Q: The target is FabZ, a 3-hydroxyacyl-[acyl-carrier-protein] dehydratase from Verrucomicrobiales.

Target sequence: MSQPADLFQALSCLPHGPSFRFVDEITELVPGQSATGRWTLKGDEAFLTGHFPGQPILPGVIMIESLAQLGGVLAQSDRGDNPLKNLRLTAVRQFKILGTIPPGQTLTLQVRRDAVMPGLVQISGEILTADGAKIASGSIILSGEE

Starting minibinder: SDSEEALEELIEAMIDYLEEKLEKVERRSGENSQEKRKKLKKLIKKLINRPKKSYKGLHKIMKKIVKAIKSAKSLDDLYAKLEKLQ

Backbone model:
Amino acid sequence: MSQPADLFQALSCLPHGPSFRFVDEITELVPGQSATGRWTLKGDEAFLTGHFPGQPILPGVIMIESLAQLGGVLAQSDRGDNPLKNLRLTAVRQFKILGTIPPGQTLTLQVRRDAVMPGLVQISGEILTADGAKIASGSIILSGEE
Amino acid sequence: SDSEEALEELIEAMIDYLEEKLEKVERRSGENSQEKRKKLKKLIKKLINRPKKSYKGLHKIMKKIVKAIKSAKSLDDLYAKLEKLQ
């Protein structure tokens, strides 16, 4: 199990700016295998203004992005000084949204690495509510340069 | 089966990734030939879809194809390098 300082450092390496970061903390990281994170939907996020007026709920595309961000940390976690360059989300497969999430919810993000190829990482993930209900799951491909 | 679907999804992603990287060879040679690109795509698909598909086998062939793309001087050179992998 990774130490708290290592988990903070891993999260700090995300390239996203604060307004487009959808992981608040990493609670567990097994390098090259799996990661768990947390994210709280506060309600003041700009993307909620239009989704939907008077009825803010977490957009499914932001659910995908949150798993991709945690997945990106996982994808780089066993590469030492040789990270993949220009790592990008390049495919989303079999993504299911099983519930709606209003503001004020703290979500658990879970990802695992299913496969790694030169320049390519396959990751599966799920999002859970605080009481353990699965509200989204799916598979993604992250691609980069060796 | 679910494991067969997961492997097929990985294979599709590998093919897409490799096709994108053909641009590197085109830039090196100054080539832009749709016909040669199509022949290379067909050969890449053949190499990856060999009868004995496994994660270990896919990783090995992927590594060889990426190495060939990095070293090839032209699309014809790449084709010759990839034919040796059959």
């Amino acid at each position: 199990m990774s130490q708290p300082a290592d988990l903070f450092q891993a999260l700090s390496c995300l390239p996203h700016g604060p307004s487009f970061r959808f992981v608040d903390e990493i609670t567990e990281l097994v390098p090259g295998q799996s990661a768990t994170g947390r994210w709280t939907l506060k309600g003041d996020e700009a993307f909620l203004t239009g989704h939907f007026p008077g009825q803010p709920i977490l957009p499914g595309v932001i659910m995908i992005e949150s798993l991709a961000q945690l997945g990106g940390v996982l994808a780089q976690s066993d590469r030492g000084d040789n990270p993949l360059k220009n790592l990008r989300l390049t495919a989303v497969r079999q993504f299911k949204i099983l519930g709606t999430i209003p503001p004020g919810q703290t979500l658990t993000l879970q990802v695992r690495r299913d496969a790694v190829m030169p320049g390519l990482v396959q990751i599966s993930g799920e999002i859970l509510t605080a009481d353990g209900a699965k509200i989204a799951s799916g598979s993604i491909i992250l691609s980069g340069e060796e | 089966s679910d494991s067969e679907e997961a492997l097929e999804e990985l294979i599709e992603a590998m093919i897409d990734y490799l096709e994108e990287k053909l641009e590197k060879v085109e830039r090196r040679s100054g080539e832009n030939s749709q016909e040669k690109r199509k022949k290379l795509k067909k050969l890449i698909k053949k190499l990856i879809n060999r009868p004995k598909k496994s994660y270990k086998g896919l990783h090995k062939i992927m590594k060889k194809i990426v190495k060939a793309i990095k070293s090839a001087k032209s699309l014809d050179d790449l084709y010759a390098k990839l034919e040796k992998l059959q």

How does the design sit?

A: All structures and binding effects here are model predictions, not experimental findings. The binder lays helices 1 and 3 against target strands and loops. Residues named here are the target's if numbered 90 or above, and otherwise the binder's.

On helix 1, Glu9 and Glu12 meet Arg93, Leu10 and Met14 rest on Met117, Ala13 touches Ile141, and Tyr17 lies against Leu120. From helix 3, Tyr55, His59 and Met62 also gather around Met117. This design is the first incumbent, the best so far, against which a step is judged.

Q: The first step is Leu10Ser/Met14Leu/His59Asn. All three original residues touch Met117, with Leu10 also on Ala115 and Gln122, and His59 on Pro118. Is affinity gained or lost?

A: Predicted affinity falls sharply, and no reliable pose emerges. Smaller, polar replacements probably strip cover from Met117, though no single swap can be blamed.

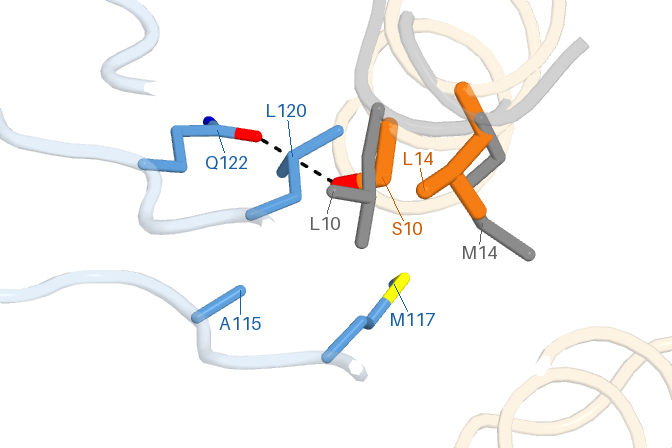
Leu10Ser and Met14Leu near Ala115, Met117, Leu120 and Gln122, with old side chains gray, new ones orange and target residues blue. The close-ups each come from a single predicted structure, whose polar contacts are dashed; a bond that most other predictions lack is treated as absent in the text.

Q: Lys70, on helix 3, only grazes Glu146. Is Lys70Arg favorable or unfavorable?

A: Neither; it is predicted to be neutral. Arginine keeps the charge and the glancing contact, which may explain the indifference. The incumbent stays.

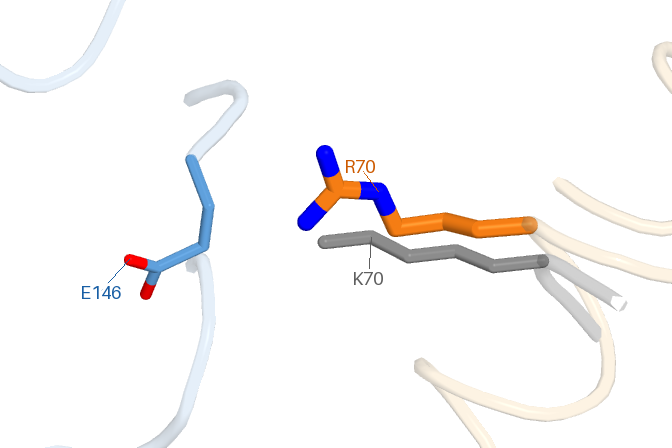
Lys70Arg beside Glu146.

Q: On helix 1, Glu5 brushes Gln94, while Glu9 lies against Arg93 and hydrogen-bonds to Gln94. Which way does Glu5Gln/Glu9Val push binding?

A: Computed binding stays put, and the swaps are not kept. Gln5 still brushes Gln94, and Val9 rests on Arg93 without the hydrogen bond. Neither negative charge seems essential.

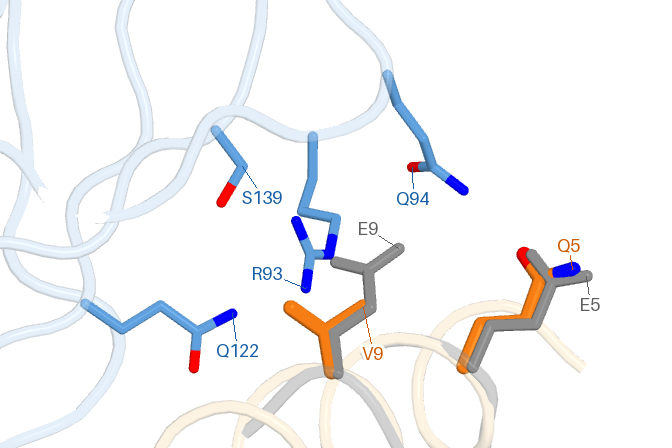
Glu9Val and Glu5Gln near Arg93, Gln94, Gln122 and Ser139.

Q: Lys63, on helix 3, just reaches Pro118. What's the verdict on Lys63Arg?

A: No real change is predicted, so lysine remains. Arginine makes equally faint contact, and one long positive side chain appears as good as another at this edge.

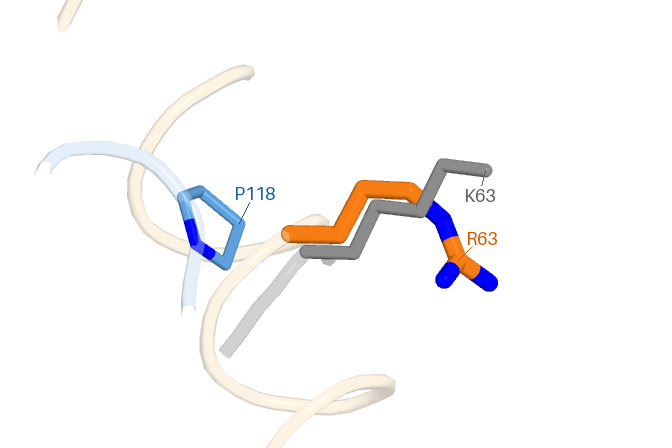
Lys63Arg beside Pro118.

Q: Tyr17 sits against Gly119, Leu120 and Ser143 and hydrogen-bonds to the Gly144 backbone. Glu5 skims Gln94, and Leu58 skims Met117. Does Glu5Gln/Tyr17His/Leu58Val leave affinity intact?

A: No, predicted affinity drops, and the incumbent holds. Gln5 has no lasting contact and Val58 settles against Met117, while His17 keeps only Leu120. The shorter ring's lost reach is a plausible cause, although it is not isolated.

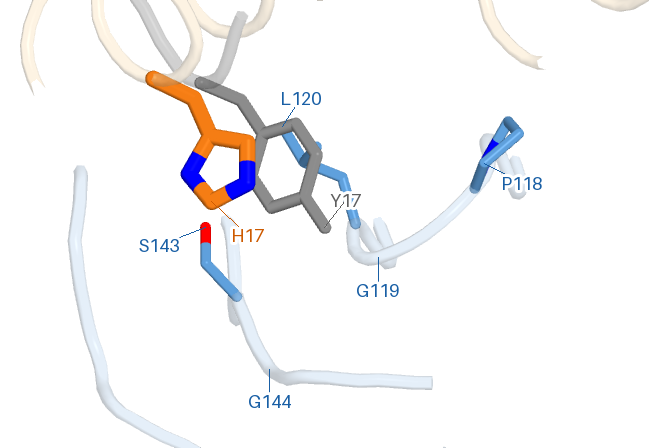
Tyr17His near Pro118, Gly119, Leu120, Ser143 and Gly144.

Q: Leu58, on helix 3, hardly reaches Met117. Does Leu58Met gain or lose affinity?

A: It gains predicted affinity and becomes the incumbent. Met58 packs against Met117, and the binder's Met14 picks up Leu120. The longer, flexible side chain probably closes a small hydrophobic gap.

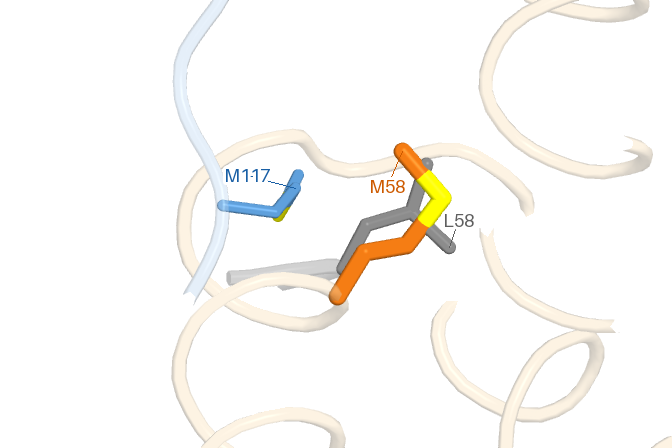
Leu58Met beside Met117.

Q: Ala13 touches Ile141. Tyr55 covers Ala115 and Met117 and hydrogen-bonds to the Val116 backbone. Is Ala13Tyr/Tyr55Asp favorable?

A: It is strongly unfavorable in the prediction, with no dependable pose, and is discarded. Aspartate would put a short, charged group on a nonpolar patch, and tyrosine may crowd position 13. Either could contribute.

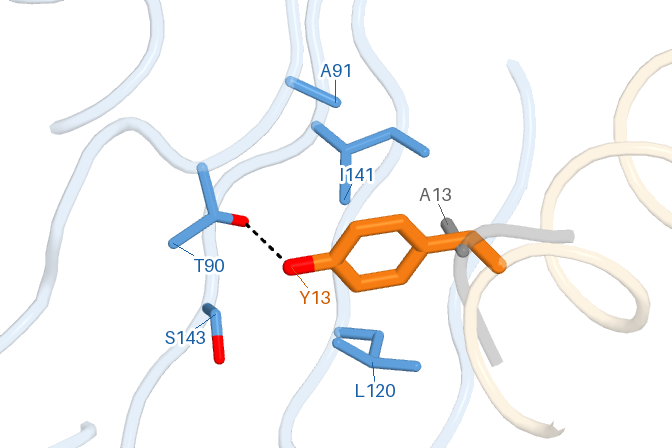
Ala13Tyr near Thr90, Ala91, Leu120, Ile141 and Ser143.

Q: Glu9 rests on Arg93, Leu10 on Ala115, Met117 and Gln122, and Tyr55 along Ala115 to Met117. In which direction does Glu9Thr/Leu10His/Tyr55Ile move binding?

A: Steeply downward, by prediction, so nothing is kept. The binder cannot be placed with confidence. Histidine makes position 10 more polar and isoleucine lacks tyrosine's hydroxyl, so both helices may lose their footing.

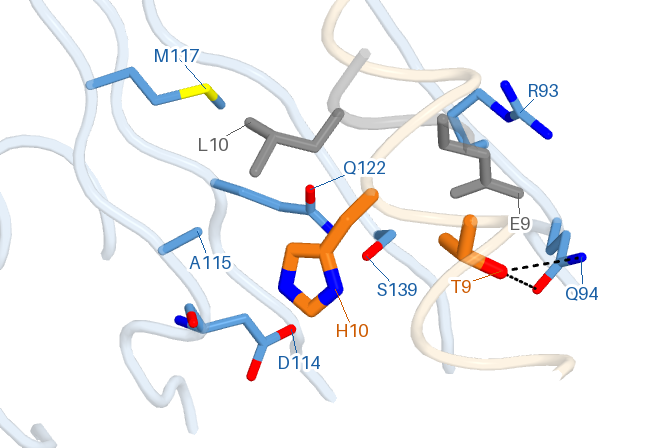
Leu10His and Glu9Thr near Arg93, Gln94, Asp114, Ala115, Met117, Gln122 and Ser139.

Q: Glu9 contacts Arg93, and Met14 now contacts both Met117 and Leu120. What's the verdict on Glu9Asp/Met14Asn?

A: Unfavorable: predicted binding is much weaker, and the incumbent stands. Asp9 retains Arg93 and Asn14 retains Met117, but Leu120 slips away, and Leu10 loses Gln122. These modest changes hardly explain so large a fall. Both new residues are poorer helix formers, which might unsettle helix 1.

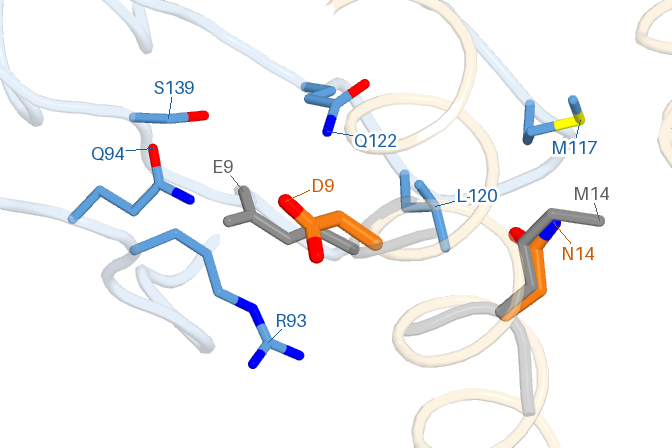
Glu9Asp and Met14Asn near Arg93, Gln94, Met117, Leu120, Gln122 and Ser139.

Q: Leu10 and Tyr55 share Ala115 and Met117, Tyr55 bonds to the Val116 backbone, and Lys70 grazes Glu146. Does affinity survive Leu10Tyr/Tyr55Leu/Lys70Glu?

A: No, computed affinity plunges, the pose is uncertain and the variant is dropped. Tyrosine may be too bulky at 10, leucine cannot supply a side-chain hydrogen bond at 55, and Glu70 could repel Glu146. Their shares cannot be separated.

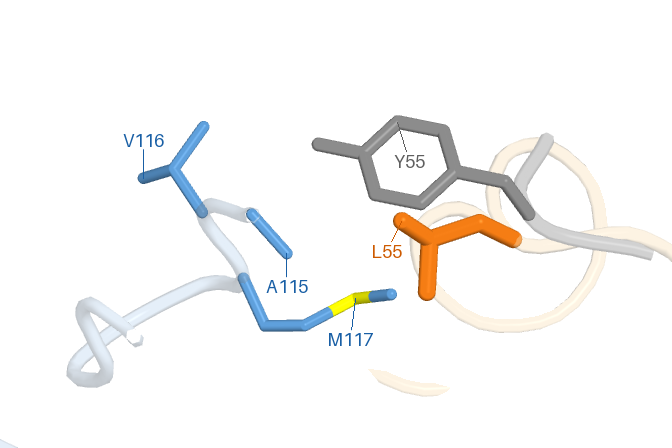
Tyr55Leu, laid onto the earlier design's pose, near Ala115, Val116 and Met117.

Q: Glu9 leans on Arg93, Met58 on Met117 and, in this incumbent, Lys63 on Pro118. Does Glu9Pro/Met58Leu/Lys63Arg gain or lose affinity?

A: It loses predicted affinity and is set aside. Pro9 still meets Arg93, but Leu58 and Arg63 make only faint contact. Helix 1 loses Glu5's hydrogen bond to Gln94 and the contacts of Ala6 and Leu10 with Gln122. Proline may distort the helix, and undoing the earlier gain at 58 may add to the cost.

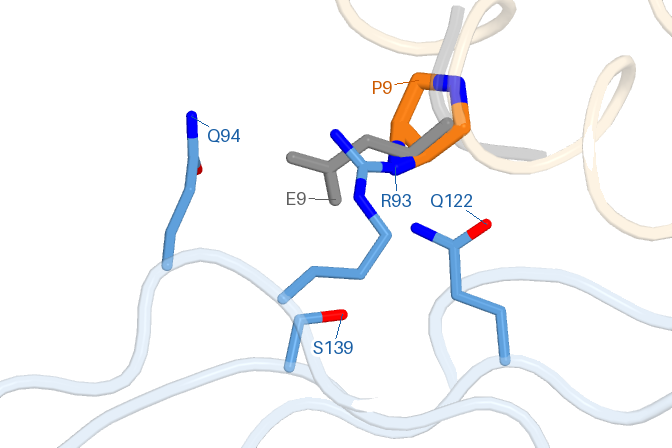
Glu9Pro near Arg93, Gln94, Gln122 and Ser139.

Q: Along helix 1, Glu12 forms a salt bridge with Arg93 and Lys21 with Glu145. Between them, Tyr17 touches Gly119, Leu120, Ser143 and Gly144. Is Glu12Arg/Tyr17Ile/Lys21Phe favorable or unfavorable?

A: It is predicted to be very unfavorable, with no trustworthy pose, so the incumbent remains. The swaps remove the partners for both salt bridges and the tyrosine ring, and would set arginine against Arg93. The damage is probably cumulative.

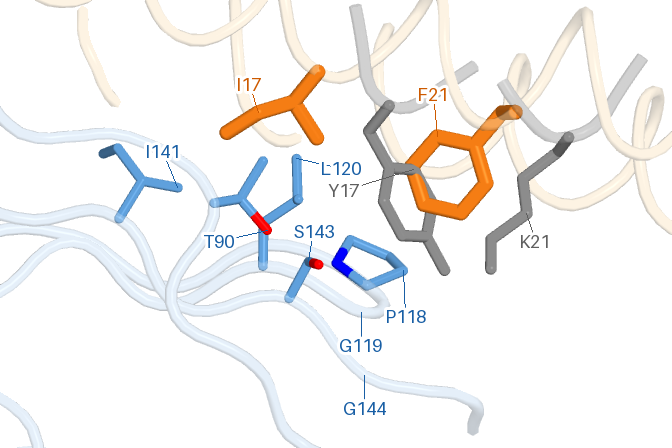
Tyr17Ile and Lys21Phe near Thr90, Pro118, Gly119, Leu120, Ile141, Ser143 and Gly144.

Q: Ala6, on helix 1, has a backbone hydrogen bond to Gln122. Met58 touches Met117, and His59 touches Met117 and Pro118. Which way does Ala6Lys/Met58Leu/His59Tyr push binding?

A: Upward in the prediction, making this the new incumbent. Lys6 keeps the backbone bond, packs against Asp114 with a salt bridge, and hydrogen-bonds to Ser124. Tyr59 covers the same residues as histidine with a larger ring, while Leu58 scarcely reaches Met117. Since methionine beat leucine earlier, the gain probably comes from Lys6, Tyr59 or both.

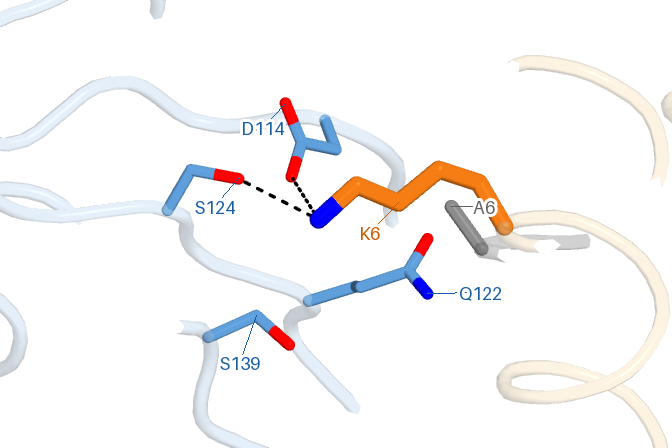
Ala6Lys near Asp114, Gln122, Ser124 and Ser139.

Q: Ala13 sits against Ile141. What's the verdict on Ala13Tyr alone?

A: Unfavorable: predicted binding weakens, so alanine stays. Tyr13 touches Thr90, Ala91, Leu120 and Ile141 and hydrogen-bonds to Thr90. However, Tyr17 loses its packing on Gly119 and Ser143, and Leu10 loses Ala115. The ring seems to win its contacts by displacing its neighbors.

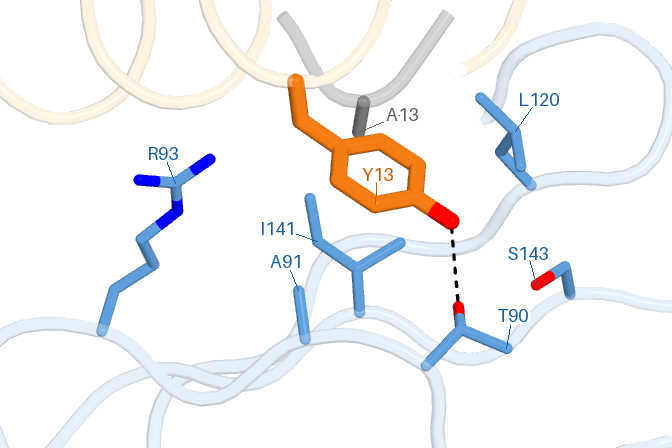
Ala13Tyr near Thr90, Ala91, Arg93, Leu120, Ile141 and Ser143.

Q: Glu9 lies against Arg93, and Lys21 pairs with Glu145. Does Glu9Phe/Lys21Arg leave affinity unchanged?

A: No, predicted affinity rises, and this variant takes over as incumbent. Phe9 spreads across Ala91, Val92, Arg93, Ser139, Ile140 and Ile141. Arg21 trades the salt bridge for a hydrogen bond to the Gly144 backbone, and Lys6 lets go of Ser124. The ring likely helps by covering strand surface that glutamate left open, though Arg21 may share the credit.

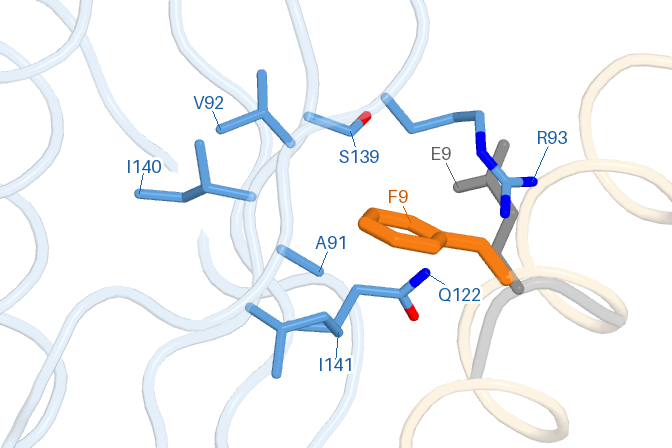
Glu9Phe near Ala91, Val92, Arg93, Gln122, Ser139, Ile140 and Ile141.

Q: Met14 touches Met117, while Pro51, in a binder loop, has no consistent target contact. Does Met14Ser/Pro51Ala gain or lose affinity?

A: Neither; predicted affinity is conserved, and the swaps are not adopted. Ser14 only brushes Met117 and Leu120, Ala51 stays clear, and Tyr59 adds contact with Val116. A large hydrophobic residue at 14 looks dispensable here, so the earlier fall with Glu9Asp/Met14Asn cannot simply be put down to losing methionine.

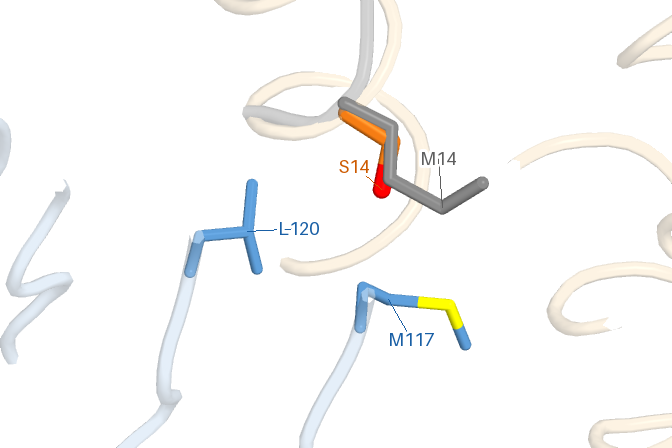
Met14Ser beside Met117 and Leu120.

Q: Which design is best overall?

A: The one carrying Ala6Lys/Glu9Phe/Lys21Arg/His59Tyr, with position 58 back at leucine. It is predicted to bind far better than the start, with a confidently modelled interface.

Final sequence: SDSEEKLEFLIEAMIDYLEERLEKVERRSGENSQEKRKKLKKLIKKLINRPKKSYKGLYKIMKKIVKAIKSAKSLDDLYAKLEKLQ

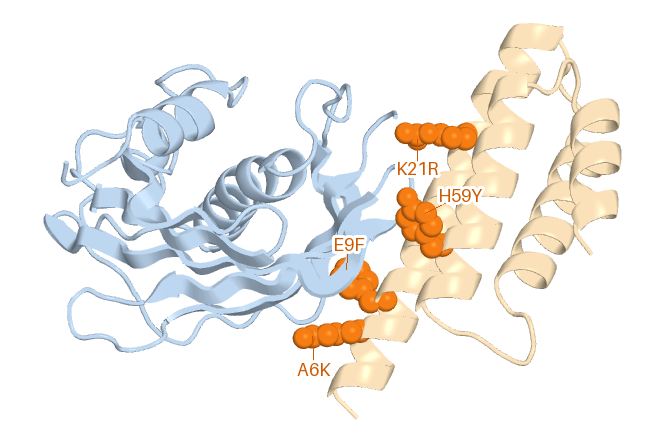
The final complex, with the target pale blue, the binder pale orange and side chains that differ from the start as orange spheres.

Q: What does this target want from a binder?

A: The predictions favor nonpolar cover around Met117 and Pro118, supplied by Leu10, Tyr55, Leu58, Tyr59 and Met62. Methionine at 58 helps in the starting background, and position 14 can tolerate serine. Along helix 1, they favor an aromatic ring at 9 over the strands, a small residue at 13 against Ile141, and tyrosine at 17 reaching Leu120 and the Gly144 backbone.

Around that core, the best design places Lys6 by Asp114, Glu12 by Arg93 and Arg21 by Gly144. Lysine and arginine look interchangeable at 63 and 70.

The predictions argue against bulk at 13 and, less directly, poor helix formers at 9 and a positive charge at 12. Every variant that replaces Leu10, Tyr17 or Tyr55 also fares worse, though always alongside other swaps, so those three are best preserved.